Q: What is the target?

A: A histidine kinase from Bradyrhizobium, possibly just one domain of it. The binding effects discussed here, like the structures, are computed predictions rather than measurements.

Q: The target sequence is: MNINPASRIIAELRPKYEIKIDLDERCFLFPAGKSVSQLLLLSDGHTILIDAVYPFNQARTPPRLAALDLDDAREFGRRLVEAVHTARTQLVGTNGIRISINVIANGYHLQFGDMNAATELFLGTGCIWRVCQGLLRIVDLIAPIESN

The starting design, a 63-residue minibinder, is: MVDVLYDDKDFLVLAGTKEEYEKEGKKAIEEYKKKYPGSTFELKMNYEEEEDRVNVQLKRISN

Where does it sit?

A: Four binder strands and their loops meet a site formed by the target's strand residues Phe28, Phe30, Gly33, His109, Glu120 and Phe122, with loops at Pro31 and Ile104 to Asn106. Substitutions are always in the binder, and the partners they touch are the target's.

Q: In the start, our running best for now, Leu5 on strand 1 rests against Phe28 and Gly33. Loop residue Asp10 touches Ile104 and hydrogen-bonds to the Ala105 backbone. What is the net effect of L5R+D10H?

A: A large predicted loss, with no reliable placement on the target. Arginine may bring charge into a nonpolar contact, though either substitution could be responsible.

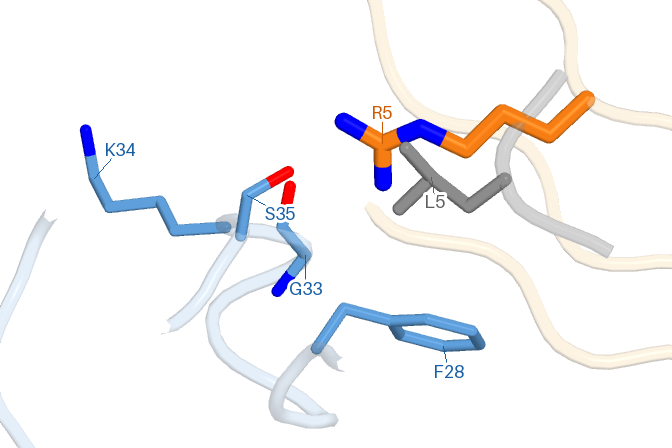
L5R overlaid on the earlier pose near Phe28 and Gly33, with the old side chain gray, the new one orange and target residues blue. These views use one predicted model apiece and draw its polar contacts as dashes; the text goes by what most predictions agree on, which may be fewer bonds.

Q: On strand 3, Asn46 lies against Pro31 and Glu48 grazes Ala32. Is N46H+E48D predicted to bind more strongly?

A: Yes, and it becomes the running best. His46 keeps the Pro31 contact, while Asp48 gains a salt bridge to Arg60. The shorter acid may position its charge better, but histidine could contribute too.

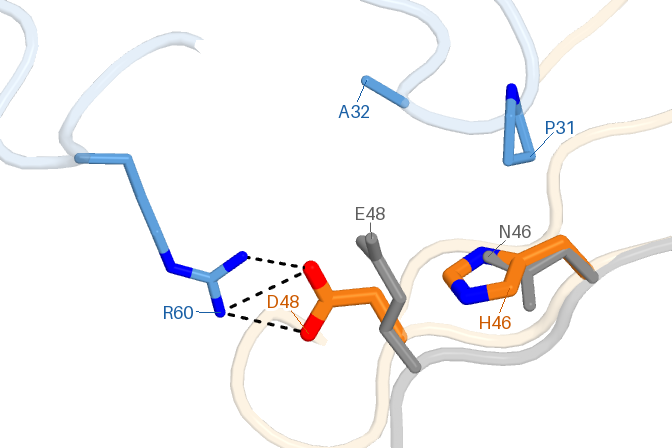
N46H+E48D with the target's Pro31, Ala32 and Arg60.

Q: Tyr6 on strand 1 contacts Phe28, Ile104 and Asn106, hydrogen-bonding to the last one's backbone. Loop residue Glu51 forms a salt bridge with Lys34. Y6I+E51S: gain, loss, or wash?

A: A large predicted loss, leaving the binding arrangement uncertain. Removing both a broad aromatic surface and a charge pair plausibly costs too much.

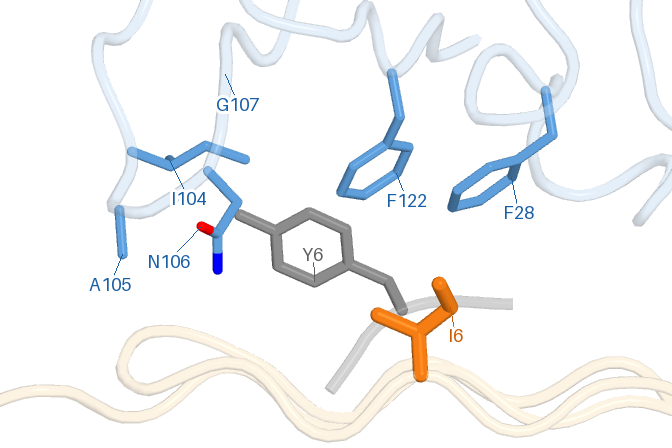
Y6I overlaid on the earlier pose near the target's Phe28, Ile104 and Asn106.

Q: Glu50, in a loop, pairs with Arg60. Gln57 on strand 4 touches Phe30 and hydrogen-bonds to Glu120. Would skipping E50Q+Q57D mean missing a better binder?

A: No, predicted binding falls sharply and no convincing complex emerges. Aspartate cannot normally donate glutamine's hydrogen bond, and it may also repel Glu120.

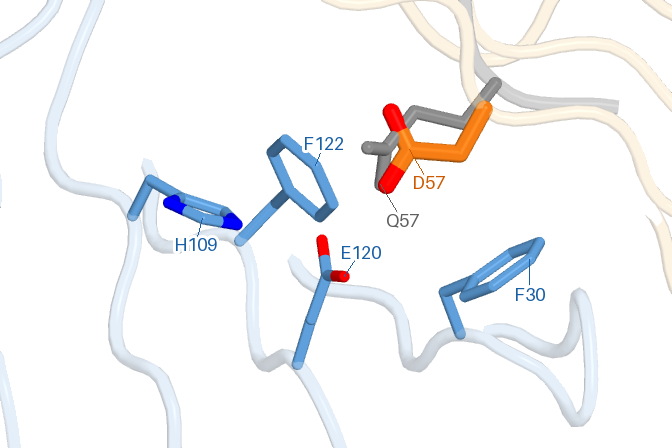
Q57D with the target's Phe30, His109, Glu120 and Phe122.

Q: Take Tyr6 again, against Phe28, Ile104 and Asn106, and Glu50, paired with Arg60. What is the net effect of Y6W+E50Q?

A: A predicted gain, so both are carried forward. Trp6 loses tyrosine's hydrogen bond but keeps those neighbors and adds Arg26, Gly107, Phe122 and Leu123. Gln50 touches and hydrogen-bonds to Arg60, while the binder's Asp8 trades one hydrogen bond to Asn106 for packing. The larger ring probably covers this patch better. Since E50Q is tolerated here, Q57D looks the likelier cause of the previous loss.

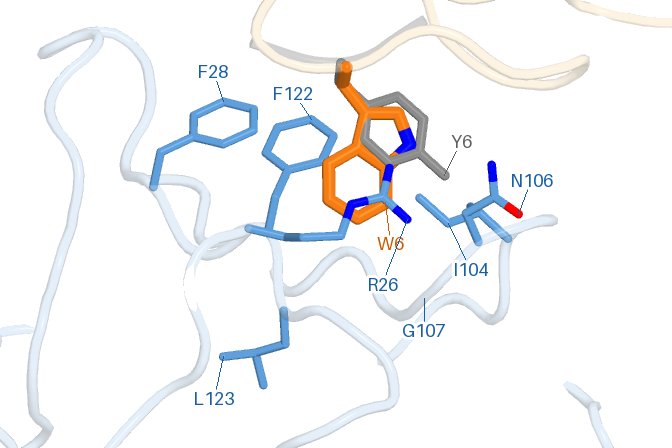
Y6W with the target's Arg26, Phe28, Ile104, Asn106, Phe122 and Leu123.

Q: Asp48 has its salt bridge to Arg60, and Arg53 on strand 4 hydrogen-bonds to the Gly33 backbone. Is D48V+R53M predicted to bind more strongly?

A: No, much more weakly. Neither new residue holds a lasting contact, and the binder's Gln50 also loses its hydrogen bond to Arg60. Giving up both links to that arginine may explain much of the drop.

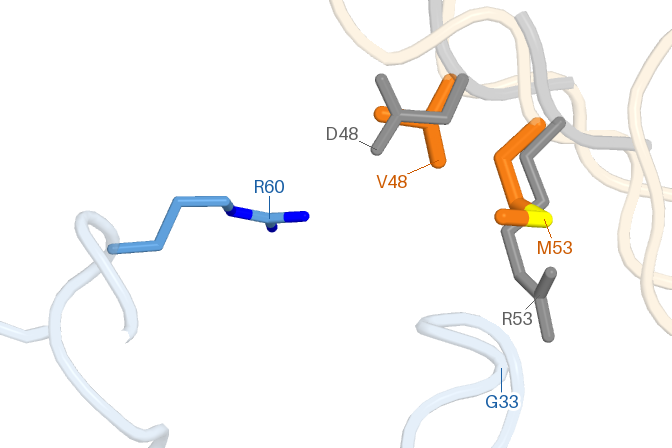
D48V+R53M with the target's Gly33 and Arg60.

Q: Asp48 and Gln50 both engage Arg60, through a salt bridge and a hydrogen bond respectively. D48H+Q50R: gain, loss, or wash?

A: A predicted loss. His48 touches Ala32 and hydrogen-bonds to the Pro31 backbone, but Arg50 finds no stable partner, and the binder's Asn55 loses its packing against Gly33. Removing an acid and adding a positive charge probably suits Arg60 poorly.

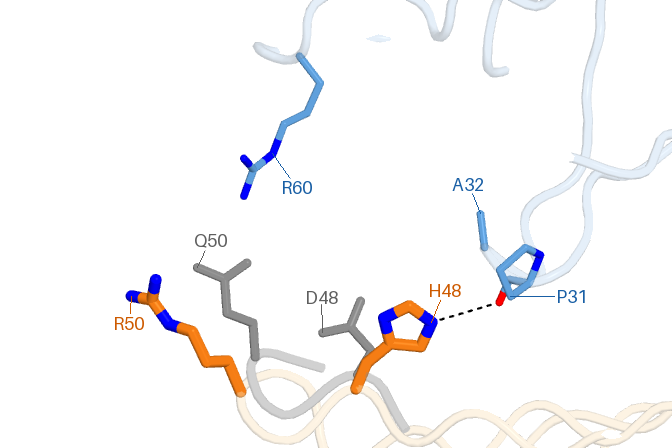
D48H+Q50R with the target's Pro31, Ala32 and Arg60.

Q: Lys44 on strand 3 lies against Phe30 and forms a salt bridge with Glu120, while His46 touches Pro31. Would passing over K44N+H46I cost us a better binder?

A: No, it is predicted to be far weaker, without a dependable pose. Asparagine lacks lysine's reach and charge, a plausible cause, although isoleucine's share is unknown.

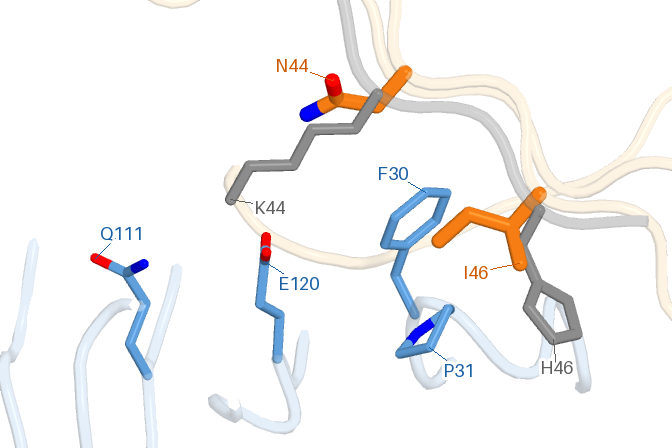
K44N+H46I overlaid on the earlier pose near the target's Phe30, Pro31 and Glu120.

Q: Loop residue Lys9 touches Ala105, and Gln57 contacts Phe30 and hydrogen-bonds to Glu120. What is the net effect of K9H+Q57E?

A: A large computed loss, with the placement unresolved. Glutamate keeps glutamine's length but replaces its donor with a negative charge. That echoes Q57D, though neither acid appears alone.

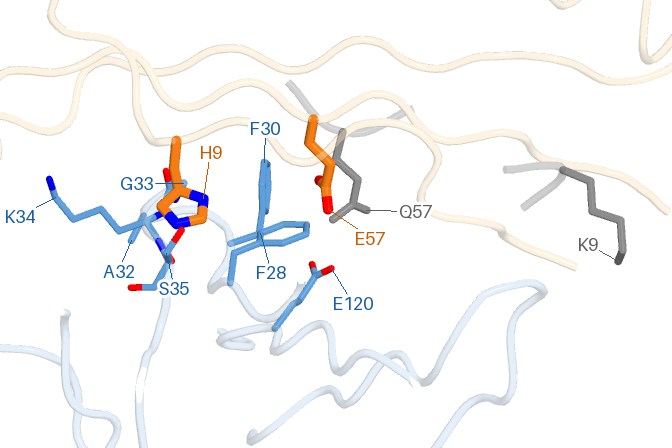
K9H+Q57E overlaid on the earlier pose, with the target's Phe28, Phe30 and Glu120.

Q: Val13 on strand 2 meets Phe28 and Phe122, while Val56 on strand 4 only brushes Phe30. Is V13L+V56N expected to bind more strongly?

A: No, far more weakly, and its pose is doubtful. Leucine may crowd the aromatic rings, or losing two strand-favoring valines may unsettle the binder's sheet.

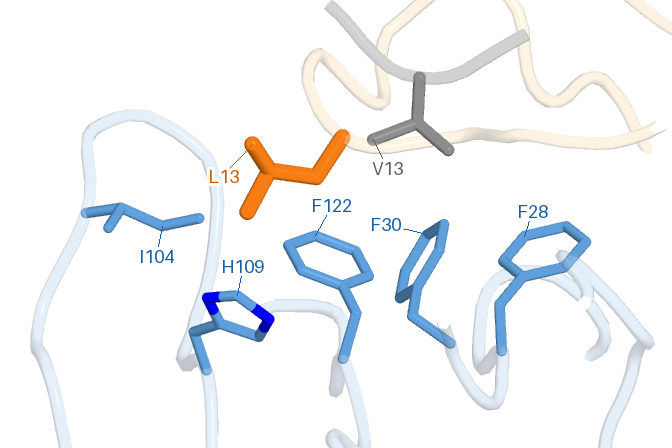
V13L with the target's Phe28, Phe30 and Phe122.

Q: Met45 on strand 3 has no regular partner, and Arg53 hydrogen-bonds to the Gly33 backbone. M45Q+R53K: gain, loss, or wash?

A: A predicted wash, so the running best stands. Neither new residue makes a persistent contact. The Gly33 bond therefore seems dispensable, at least when position 53 stays positive.

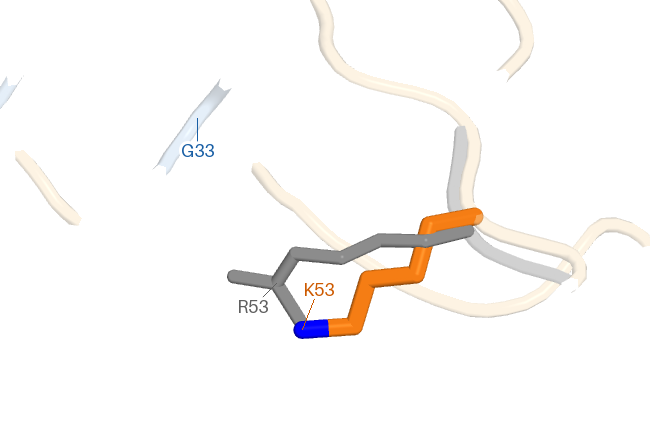
R53K with the target's Gly33.

Q: Leu5 sits against Phe28 and Gly33, and His46 against Pro31. Would leaving out L5Y+H46W mean missing a better binder?

A: No, predicted binding declines steeply, with no trustworthy pose. Both substitutions add bulk, and one or both contacts may lack the room.

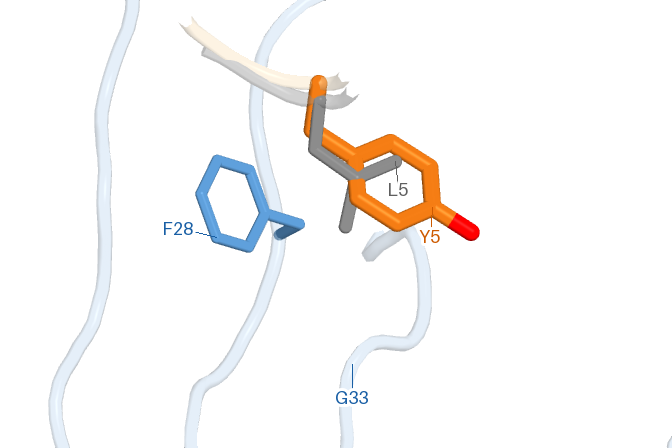
L5Y overlaid on the earlier pose near the target's Phe28 and Gly33.

Q: Asp8 on strand 1 touches Ala105 and Asn106 and hydrogen-bonds to the Asn106 backbone. Asp48 pairs with Arg60. What is the net effect of D8N+D48E?

A: A large predicted loss, and the binder cannot be placed with confidence. Both changes look conservative, but one removes a charge and the other restores the longer acid. These polar contacts may need exact chemistry and reach.

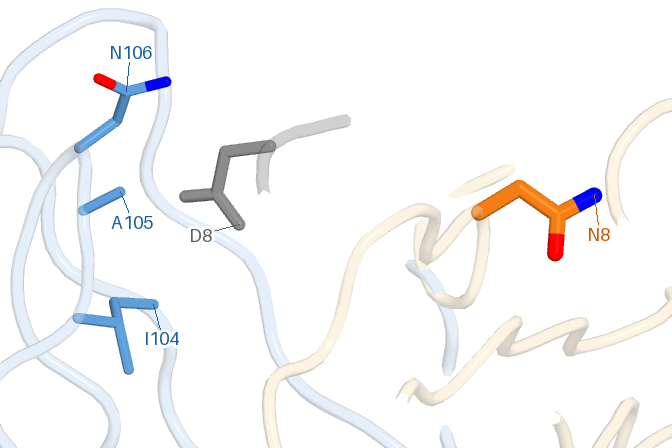
D8N overlaid on the earlier pose near the target's Ile104, Ala105 and Asn106.

Q: Phe11 on strand 2 nestles against Ile104, His109 and Phe122, and Arg53 bonds to the Gly33 backbone. Is F11L+R53Y predicted to bind more strongly?

A: No, much more weakly, with no clear binding mode. Leucine may underfill the space the ring occupies, and tyrosine may fit poorly at position 53.

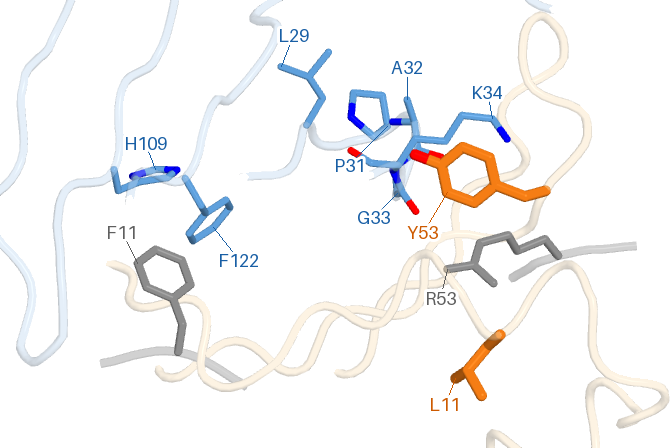
F11L+R53Y overlaid on the earlier pose near the target's Gly33, His109 and Phe122.

Q: Asp8 holds Ala105 and Asn106. Asn55 on strand 4 touches Gly33 and hydrogen-bonds to the backbone at Pro31 and Ala32. D8G+N55Q: gain, loss, or wash?

A: A loss in the predictions. Gly8 makes no lasting contact. Gln55 touches Phe30 and Gly33 and bonds instead to the backbone at Leu29 and Gly33, while the binder's Leu5 loses Gly33. The longer amide may fit less well, or the missing aspartate may dominate.

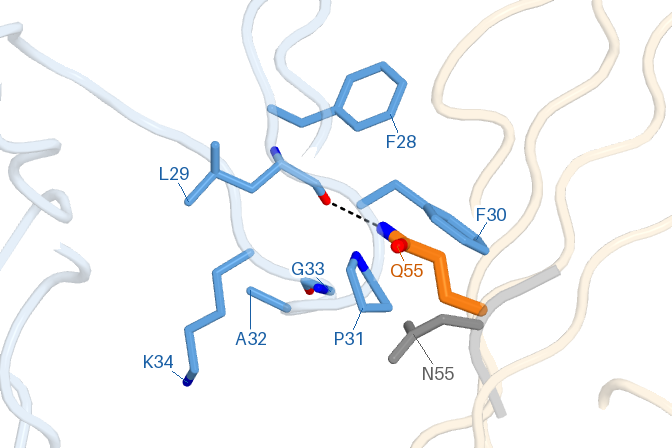
N55Q with the target's stretch from Phe28 to Lys34.

Q: Asp10 touches Ile104 and bonds to the Ala105 backbone, while Asn55 bonds to the backbone at Pro31 and Ala32. Would dropping D10Y+N55T mean missing a better binder?

A: No, it is predicted to be much weaker, and no credible pose is found. As with D10H, a ring replaces a small acid and may disturb the loop contact. Threonine's branching could also be awkward so close to the target's backbone.

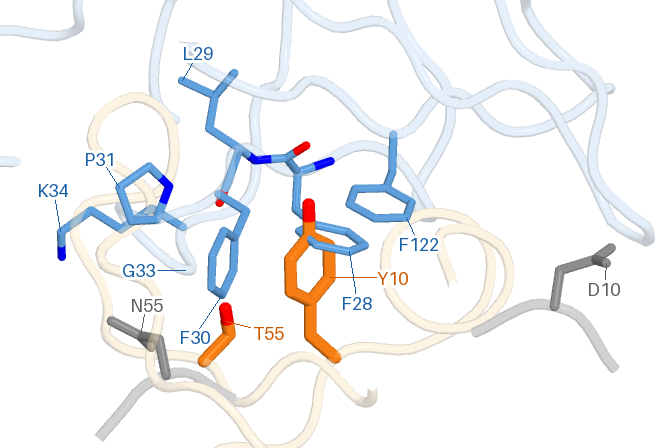
D10Y+N55T overlaid on the earlier pose, with the target's Phe30, Pro31 and Gly33.

Q: Return to Asp48, paired with Arg60, and Arg53, bonded to Gly33. What is the net effect of D48E+R53V?

A: A predicted net loss. Glu48 only skims Arg60, and Val53 has no steady partner. Elsewhere in the binder, Gln50 loses its Arg60 bond and Asn55 its Gly33 packing. Charge alone seems insufficient at position 48, where aspartate's length apparently matters.

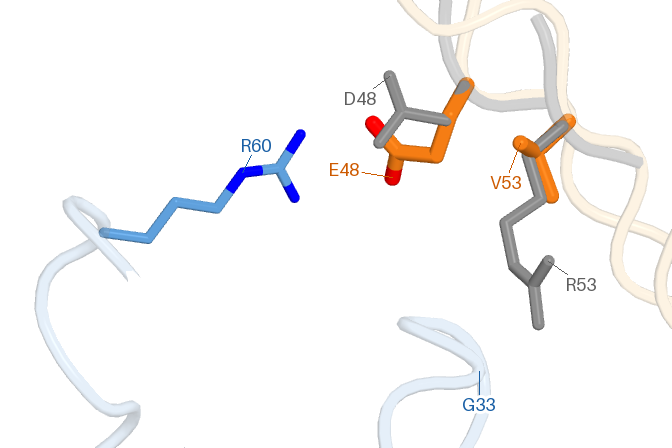
D48E+R53V with the target's Gly33 and Arg60.

Q: Glu42 on strand 3 has no consistent partner. Asn55 touches Gly33 and bonds to the backbone at Pro31 and Ala32. Is E42D+N55S predicted to bind more strongly?

A: Yes, making it the running best. Asp42 remains out of steady contact, while Ser55 touches Phe30 and hydrogen-bonds to the backbone at Pro31, Ala32 and Gly33. The binder's Ala15 now meets Gly33, Glu51 packs against Arg60, and Asp8 swaps its Asn106 packing back for a hydrogen bond. A small, unbranched side chain may allow a closer fit, though serine's effect is not isolated.

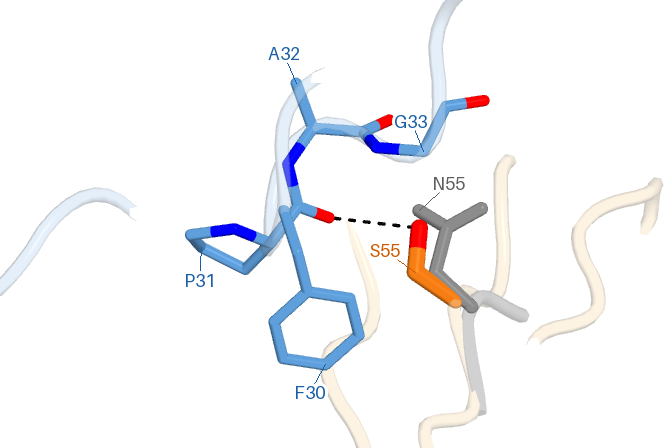
N55S with the target's Phe30, Pro31, Ala32 and Gly33.

Q: Lys9 touches Ala105, and Gln57 touches Phe30 and hydrogen-bonds to Glu120. K9R+Q57M: gain, loss, or wash?

A: A large predicted loss. Arg9 keeps Ala105, and Met57 lies against Phe30, Glu120 and Phe122 but makes no hydrogen bond. The binder's Trp6 loses Arg26, Arg53 loses its packing against Lys34, and Asp8 again trades an Asn106 bond for packing. Like both acids, methionine lacks a donor for Glu120, which may be the common problem.

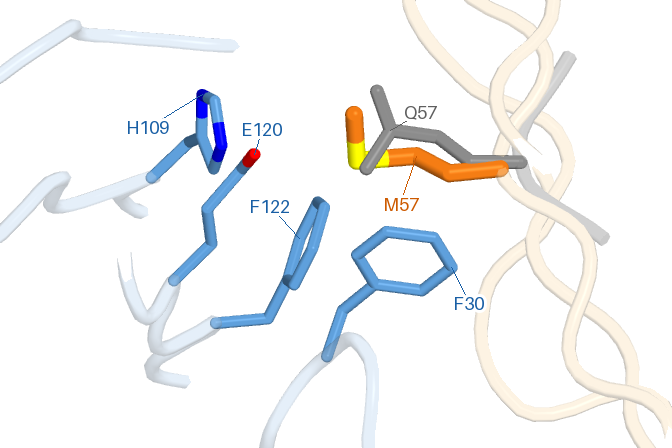
Q57M with the target's Phe30, His109, Glu120 and Phe122.

Q: Which candidate is best overall?

A: The one carrying Y6W+E42D+N46H+E48D+E50Q+N55S. It is predicted to bind far better than the start, with a confidently modelled interface.

Its sequence is: MVDVLWDDKDFLVLAGTKEEYEKEGKKAIEEYKKKYPGSTFDLKMHYDEQEDRVSVQLKRISN

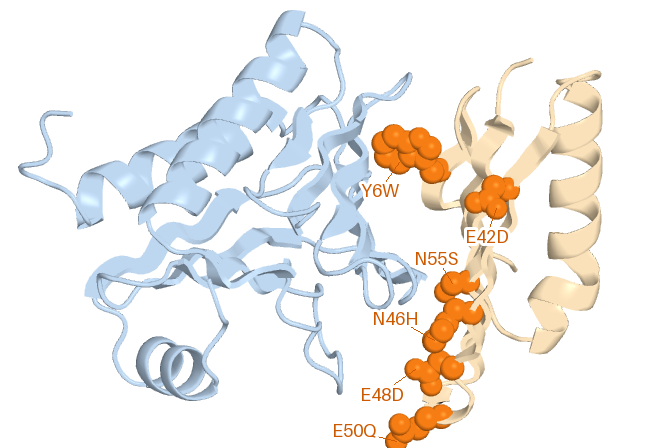
The final complex, with the target pale blue, the binder pale orange and side chains that differ from the start as orange spheres.

Q: What does this target want from a binder?

A: The predictions favor well-fitted nonpolar side chains over the target's Phe28, Ile104 and Phe122: a broad ring at Trp6, supported by Phe11, Leu5 and Val13. Around them, they favor the short acids Asp8 and Asp10 at the target's Ile104 to Asn106 loop, and a small hydroxyl at Ser55 for the target's backbone from Pro31 to Gly33. The target's Glu120 suits Lys44's positive charge and Gln57's neutral donor. Its Arg60 suits a short acid at Asp48, with Gln50 and Glu51 alongside, the latter also pairing with Lys34.

Because substitutions come in pairs, individual preferences remain inferences. Still, the predictions argue against acids or methionine at binder position 57, replacing Asp48, shrinking the rings at 6 and 11, and adding bulk at 5, 10 or 55.